Q: Which surface of the target does this nanobody cover?

A: The target is BcsD, a cellulose biosynthesis protein from Morganellaceae. The nanobody covers a glycine-rich loop, a second polar loop, and hydrophobic side chains on and around the neighboring helices and strands.

Q: Here is the target sequence: MTQAENKLRDIGKDIAQRYPLPDSENIQSLESHINQVLTLFKWGFVTISPAMSELLLVHCAWPHFSANEEEANWRAASASVLEGLYEGWLTHQGGNDKMHVHRQATDAKDAFIFRYANSSSDK

And here is the starting nanobody: EVQLVESGGGLVQAGESLRLSCAASGSISSINIVGWYRQPPGKQREGVAAIWRGGLTIYAESVKGRFAISKANAKNTVYLQMNSLRPEDTAVYYCKVDLGSDDYWGQGTQVTVSS

A model of the two together, with the target as the first chain:
């Protein structure tokens, strides 16, 4: 990761600390709490697909601010902020310091896909 | 090293209940995620329920409303309360514990539900 990406992840984590989520009993409540904050910021919405030891997060409708040439840079920066944001929130919900949020490649230009998991469980 | 011991399995009739226990031994200080998995006869192992350290619970659709996972932190023990059991719940049930760097599995306990 570049120094710029790490700084953007730290910004995301700072936002998560300023807007903490209540403890959630189930995925529906977790998704609802996250979407309340995202709606406040007009940052779109998330859908969470759970598994036993990981979560898949599909983030839709992130704001588009740039011309086509800068679009890839804006998307990469946005993904770094979102990685930090979700990691801060999910660690508070009971994850540990070995579970991380990582972006996944997707052809969808209007959505991000993230996976929250322990790195050894990527298989 | 952590050892996991499942208990509480057995033979029951459809509609009855069982409570499985998963006791962790060894040098553990915290449990991130504890899951119950099952392997029906002749099928792949599948997830049943999980509980995260903060209390978030996750259930397979086939067991929602019938099974409840819970945790006794003082005892390093996780429970699976299985109500309204059906013959299709027949399986070997395994406890899995995520302690960060490694996953640990129990030996399994047989649950058999007769009609």
């Amino acid at each position: 990761m570049t120094q710029a990406e790490n700084k953007l992840r730290d910004i995301g984590k700072d936002i998560a600390q300023r807007y903490p989520l209540p403890d959630s009993e189930n995925i529906q409540s977790l998704e609802s709490h996250i979407n309340q904050v995202l709606t406040l910021f007009k940052w779109g919405f998330v859908t969470i697909s759970p598994a036993m030891s990981e979560l898949l997060l599909v983030h839709c409708a992130w704001p588009h601010f740039s011309a086509n040439e800068e679009e890839a840079n804006w998307r990469a920066a946005s993904a770094s902020v979102l990685e930090g944001l979700y990691e801060g929130w999910l660690t508070h919900q009971g994850g540990n310091d070995k579970m991380h949020v990582h972006r996944q490649a997707t052809d969808a230009k209007d959505a991000f896909i993230f996976r929250y998991a322990n790195s050894s469980s990527d298989k | 090293e952590v050892q996991l011991v499942e208990s509480g399995g057995g033979l029951v009739q459809a509609g009855e209940s069982l409570r499985l226990s998963c006791a962790a031994s060894g040098s553990i200080s915290s449990i991130n995620i504890v899951g119950w998995y099952r392997q029906p006869p002749g099928k792949q192992r599948e997830g049943v329920a999980a509980i995260w350290r903060g209390g978030l619970t996750i259930y397979a659709e086939s067991v929602k409303g019938r099974f409840a996972i819970s945790k006794a932190n003082a005892k390093n023990t996780v429970y699976l309360q299985m109500n309204s059991l059906r013959p299709e719940d027949t399986a070997v049930y395994y406890c899995k514990v995520d302690l960060g760097s490694d996953d640990y599995w129990g030996q399994g306990t047989q649950v058999t539900v007769s009609s």

How should I read the comparisons?

A: All structures and changes in binding are predictions, not measurements. Each round is compared with the baseline, the best design up to then. Numbering is sequential along each chain, not by an antibody scheme.

Q: Round 1 swaps L56Q in CDR2, where the leucine rests against target N26, I27 and L30. What happens?

A: The variant is a far poorer predicted binder, and the model cannot place it reliably. Glutamine probably makes a bad partner for the hydrophobic pair I27 and L30 on the target.

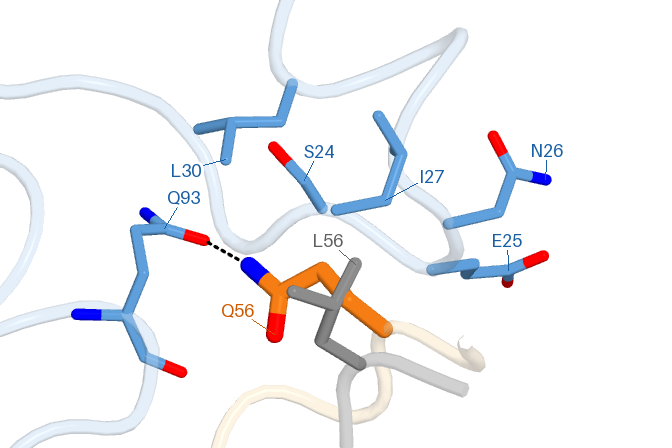
L56Q near target S24, E25, N26, I27, L30 and Q93, with the old side chain gray, the new one orange and target residues blue. Dashes in these pictures mark polar contacts in a single prediction; some don't hold up in repeat predictions, and the text doesn't count them.

Q: Round 2 is G100D in CDR3. The glycine's backbone hydrogen-bonds to target N118.

A: Predicted binding is about unchanged, and the baseline stays. The aspartate sits near target D97, another negative charge, apparently at little net cost.

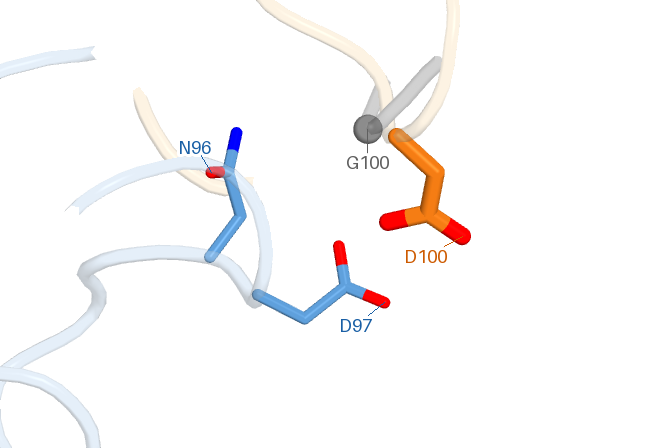
G100D beside target N96 and D97, with the old binder laid onto the new pose.

Q: Round 3 combines I33H, G54H, L56S and G100W. Binder I33 lies against target S53 and M99, G54 grazes target Q93 and G94, and L56 and G100 have the contacts already described.

A: The combination is expected to hurt, and no dependable pose emerges. Losing two hydrophobic side chains may be the cause, but no single swap can be blamed.

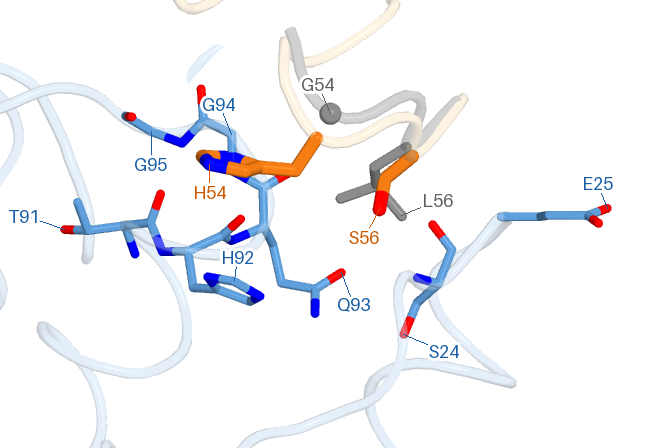
G54H and L56S near target S24, E25 and T91 through G95, with the variant laid onto the earlier design's pose.

Q: Round 4 is N32Q in CDR1. The asparagine touches target N96 and hydrogen-bonds to it. What does an extra methylene do?

A: It underperforms in silico. The pose is uncertain, so it is only a guess that the longer amide fits this loop less well.

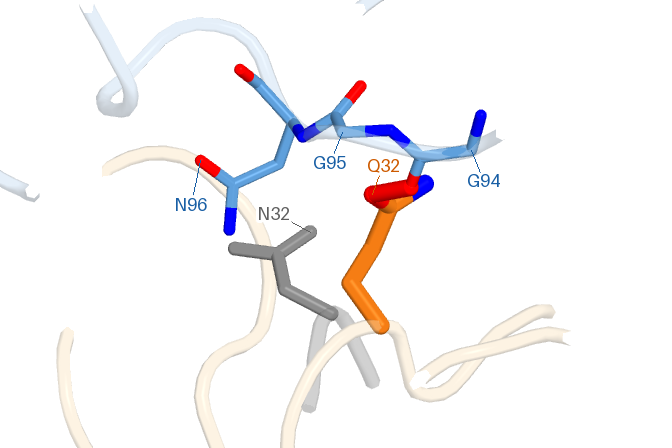
N32Q beside target G94, G95 and N96.

Q: And round 5, N32G, which removes that side chain from beside target N96?

A: This is a far better predicted binder and becomes the baseline. G32 only brushes target G95 and N96, but binder I33 now meets target G95, while binder W52 gains contact with target S53 and a hydrogen bond to the backbone of target M52. In this setting, the freed space may let its neighbors settle closer.

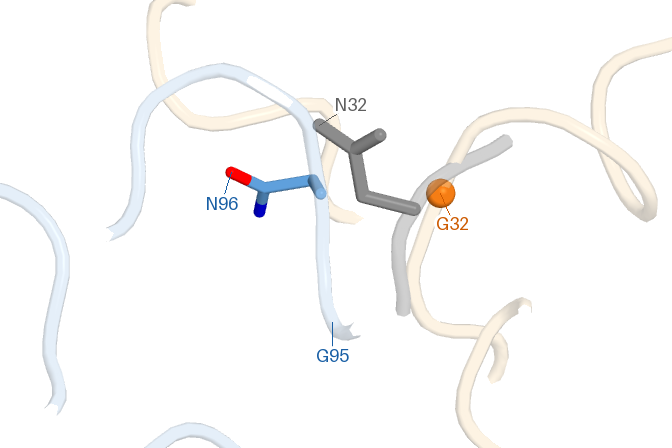
N32G beside target G95 and N96.

Q: Round 6 is L99K in CDR3, replacing a leucine that skims target N96 and K98.

A: It is computed to be unfavorable. The lysine only grazes target N96. Binder I33 and W52 lose contact with target G95 and E54, respectively, and binder D98 loses its backbone hydrogen bond to target N96. The cost seems to lie in shifted neighbors.

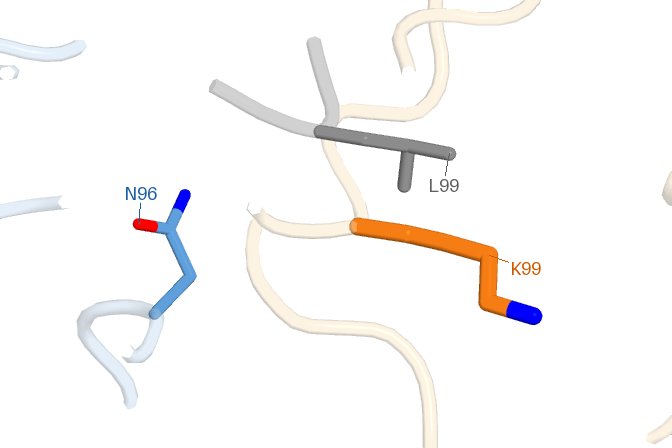
L99K beside target N96.

Q: Round 7 tries G100D on the current baseline, where the glycine lightly contacts target N96, K98, N118 and S120.

A: Here it is less likely to bind, by the model. D100 makes a backbone hydrogen bond to target K98, but the I33 and W52 contacts the binder gained in round 5 disappear, which probably outweighs it.

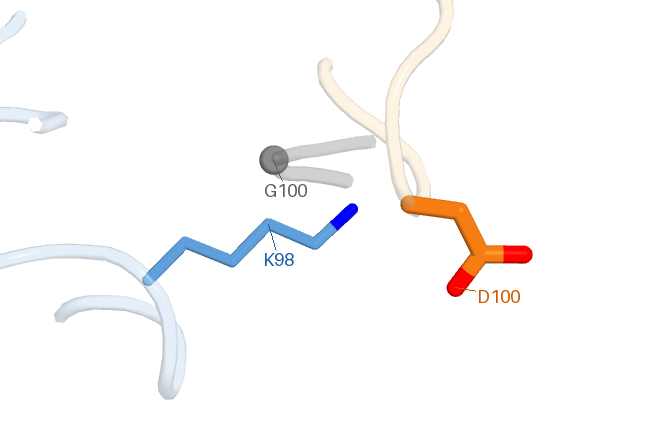
G100D beside target K98, with the old binder laid onto the new pose.

Q: Round 8 is G54L in CDR2. This glycine forms backbone-to-backbone hydrogen bonds with target Q93 and G94.

A: The swap is expected to hurt. Leucine leans on the same residues without those bonds. Binder L56 picks up target S24, while binder W52 loses target E54. A bulky side chain may keep the backbones from pairing.

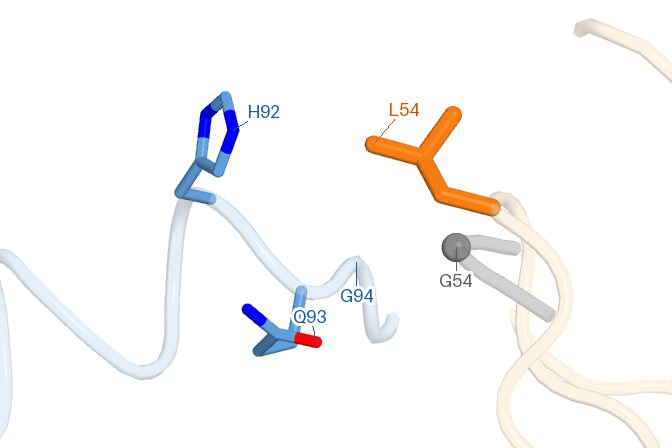
G54L beside target H92, Q93 and G94.

Q: Round 9 brings I31V, G32N, D102N and D103S. Binder I31 grazes target N96, G32 grazes target G95 and N96, and neither aspartate has a lasting contact.

A: The set underperforms badly in silico. N32 rests on target N96, the other new residues hold no steady contact, and the gains of round 5 vanish again. That is consistent with undoing N32G, though the swaps are not separated here.

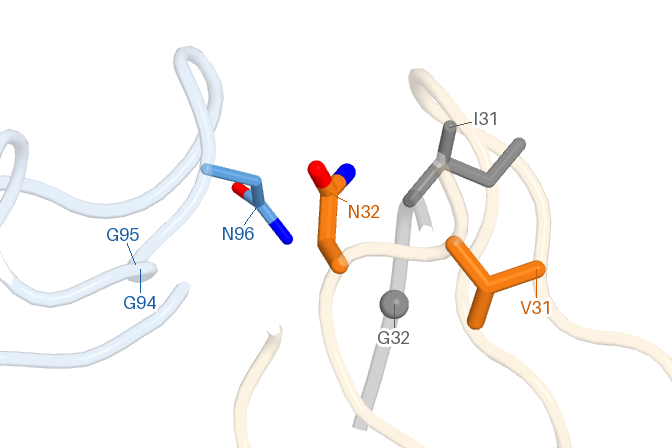
G32N and I31V near target G94, G95 and N96.

Q: What about round 10, I33M? The isoleucine sits against target S53, G95 and M99.

A: It is computed to be strongly unfavorable. Methionine keeps target S53 and M99 but not G95. Binder W52 trades target M52 and S53 for L90 and Q93, and binder A50 leaves target M52. The branched isoleucine may brace this arrangement better than a flexible chain.

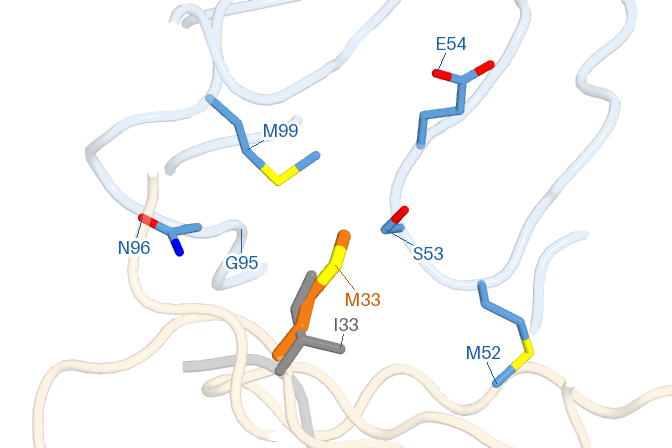
I33M among target M52, S53, E54, G95, N96 and M99.

Q: Round 11 combines S29A, G54A, D98E and L99K. Binder S29 has no stable contact, G54 pairs with the backbone of target Q93 and G94, D98 hydrogen-bonds to target N96 and N118, and L99 skims target N96 and K98.

A: The result is a better predicted binder, and all four swaps enter the baseline. A54 nestles against target Q93 and keeps that backbone bond, E98 hydrogen-bonds to target S53 and N96, and A29 and K99 have no steady partner. Binder R53 gives up its backbone bond to target G94 and its salt bridge to target D97, and binder W52 loses target E54.

A small methyl and a longer acid are plausible contributors, but neither is isolated. L99K was unfavorable alone, so it may just be carried along.

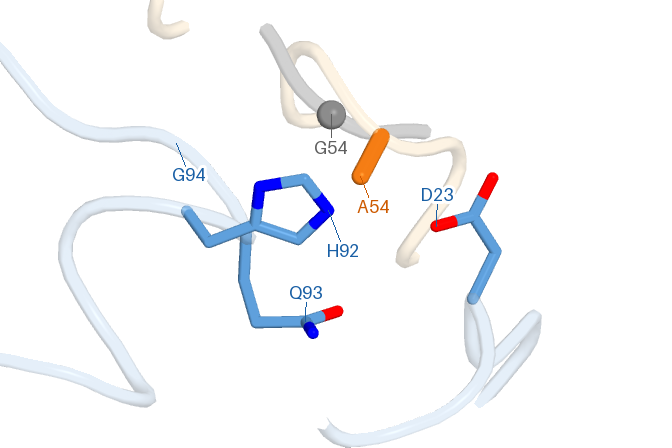
G54A beside target D23, H92, Q93 and G94.

Q: Round 12 is G32A. The glycine now shares a backbone hydrogen bond with target G95.

A: The variant is less likely to bind, by the model. Alanine touches target N96 but loses that bond, and a methyl has no polar group to replace it, which may explain the cost.

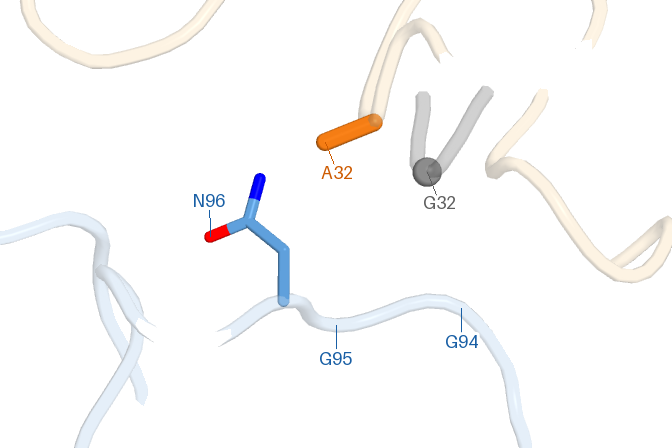
G32A beside target G94, G95 and N96.

Q: Round 13 is G32N alone, replacing the same glycine bonded to target G95.

A: It outperforms the baseline in silico and takes its place. N32 hydrogen-bonds to the backbone of target G94 and G95 and lies against G95 and N96. Binder W52 reaches target L90, R53 bonds to the backbone of target H92, and A54 meets target D23. In exchange, binder I33 leaves target S53 and M99, and W52 loses its bond to target M52.

Glycine was far ahead of asparagine in round 5. The swaps of round 11 seem to have changed the fit so that the amide can reach the loop's backbone.

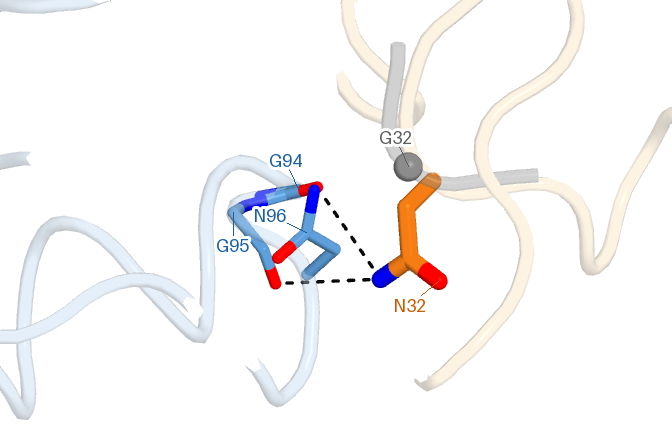
G32N beside target G94, G95 and N96.

Q: Round 14 makes A29S, A54G, E98D and D103S. Binder A29 has no steady partner, A54 contacts target D23 and Q93, E98 bonds to target N96, and D103 now forms a salt bridge with target K98.

A: Together they are expected to hurt greatly. G54 keeps only the backbone bond to target Q93, D98 just grazes target S53, and neither serine holds a contact. Binder G100 gains a bond to target N96, but W52 loses target L90 and Q93, and R53 loses target H92. Lost packing and the lost salt bridge could both contribute.

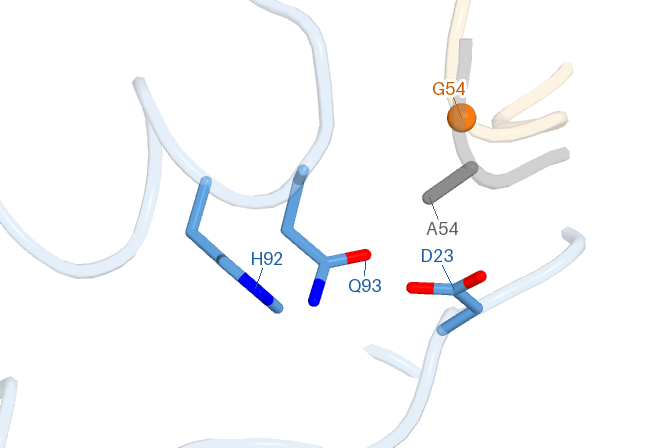
A54G beside target D23, H92 and Q93.

Q: Round 15 is S101G in CDR3, where the serine rests against target K98.

A: This is a much poorer predicted binder. Glycine only brushes target N96, K98 and N118. Binder E98 gains a bond to target S53, but N32 and W52 both lose target G95, and W52 also loses target L90. A more flexible CDR3 may unsettle the other loops.

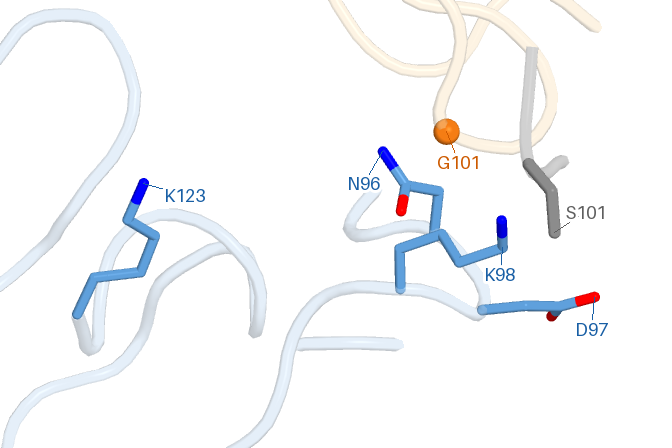
S101G near target N96, D97, K98 and K123.

Q: Round 16 is D103Q, at the aspartate paired with target K98.

A: By the model, it is far less likely to bind. Glutamine finds no lasting partner, and binder N32 and W52 suffer the same losses as in round 15, although I58 gains target A51 and E98 gains target S53. The charge pair probably helps hold the whole pose.

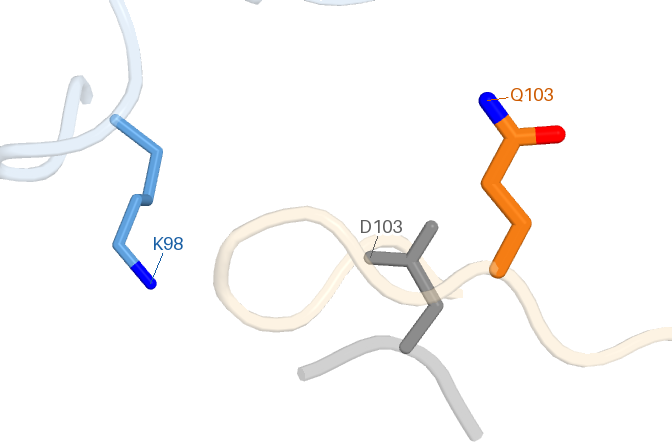
D103Q beside target K98.

Q: Round 17 is E98D, shortening the binder glutamate that hydrogen-bonds to target N96.

A: It is computed to be highly unfavorable. Aspartate still bonds to target N96, but binder G100 loses its backbone pairing with target D97. The shorter chain may tug CDR3 out of position, though the contacts hardly explain so large an effect.

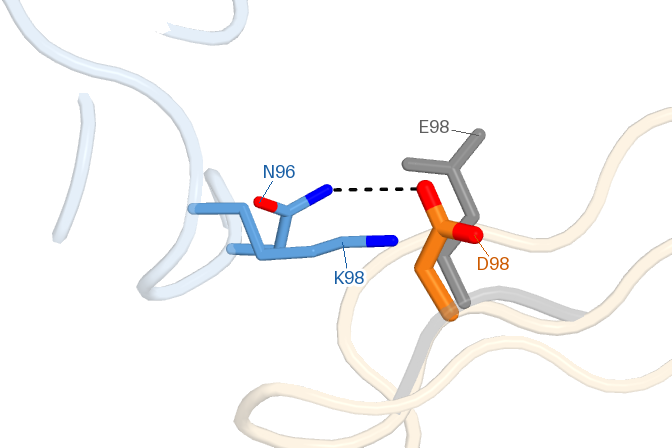
E98D beside target N96 and K98.

Q: Round 18 is N32T. The asparagine bonds to the backbone of target G94 and G95 and touches G95 and N96.

A: Threonine underperforms by a wide margin in silico, and it keeps only the contact with target N96. The gains of binder W52, R53 and A54 from round 13 go too, while I58 adds target I27 and E98 adds target S53. A short, branched side chain probably cannot reproduce the amide's bonds.

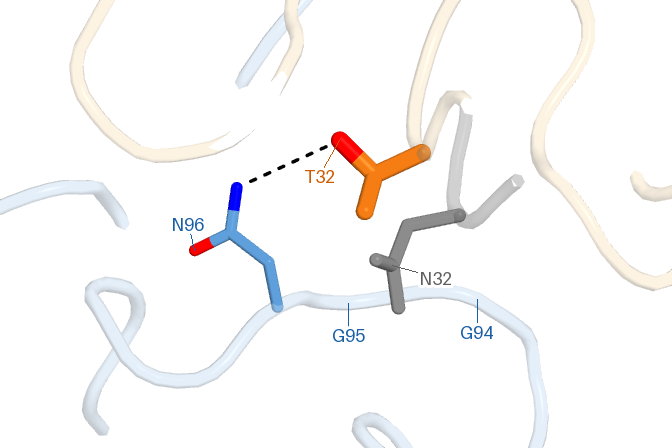
N32T beside target G94, G95 and N96.

Q: Which design comes out best overall?

A: The one from round 13, a far better predicted binder than the start, with a confidently modelled interface. It carries S29A, G54A, D98E and L99K, with position 32 back at asparagine.

Its sequence is: EVQLVESGGGLVQAGESLRLSCAASGSIASINIVGWYRQPPGKQREGVAAIWRAGLTIYAESVKGRFAISKANAKNTVYLQMNSLRPEDTAVYYCKVEKGSDDYWGQGTQVTVSS

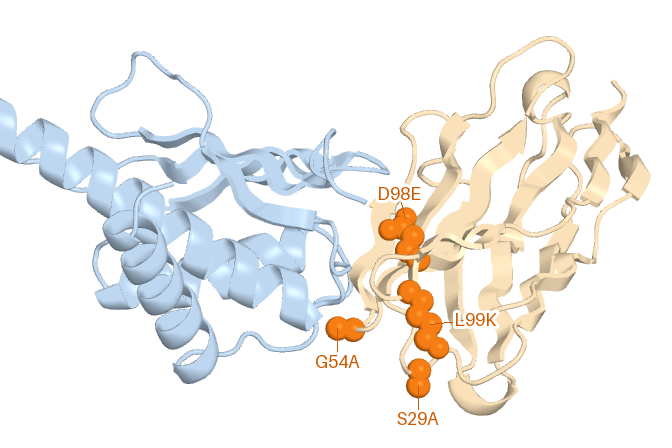
The whole final complex, with the target pale blue, the binder pale orange and the side chains that differ from the start as orange spheres.

Q: So what does this target want from a binder?

A: The predictions favor close hydrogen bonding along target T91 through K98, much of it to backbone. In the final setting, that means asparagine at binder position 32 rather than glycine, alanine or threonine, R53 reaching target T91 and H92, and a small residue such as alanine at 54. In CDR3 they favor glutamate at 98 for target N96, glycine at 100 for target D97, and serine at 101 with aspartate at 103 for target K98.

Hydrophobic contacts complete the modelled interface. Binder W52 lies among target L55, L90 and Y116, Y37 and A50 cover target M52, L56 meets target I27, and I58 meets target P50, while T57 pairs with the backbone of target E25.

The predictions argue against glutamine at binder position 56, leucine at 54, methionine at 33, a shorter acid at 98, glycine at 101 and losing the charge at 103. They also suggest revisiting a position after the rest of the binder changes, since the preference at 32 reverses with its surroundings.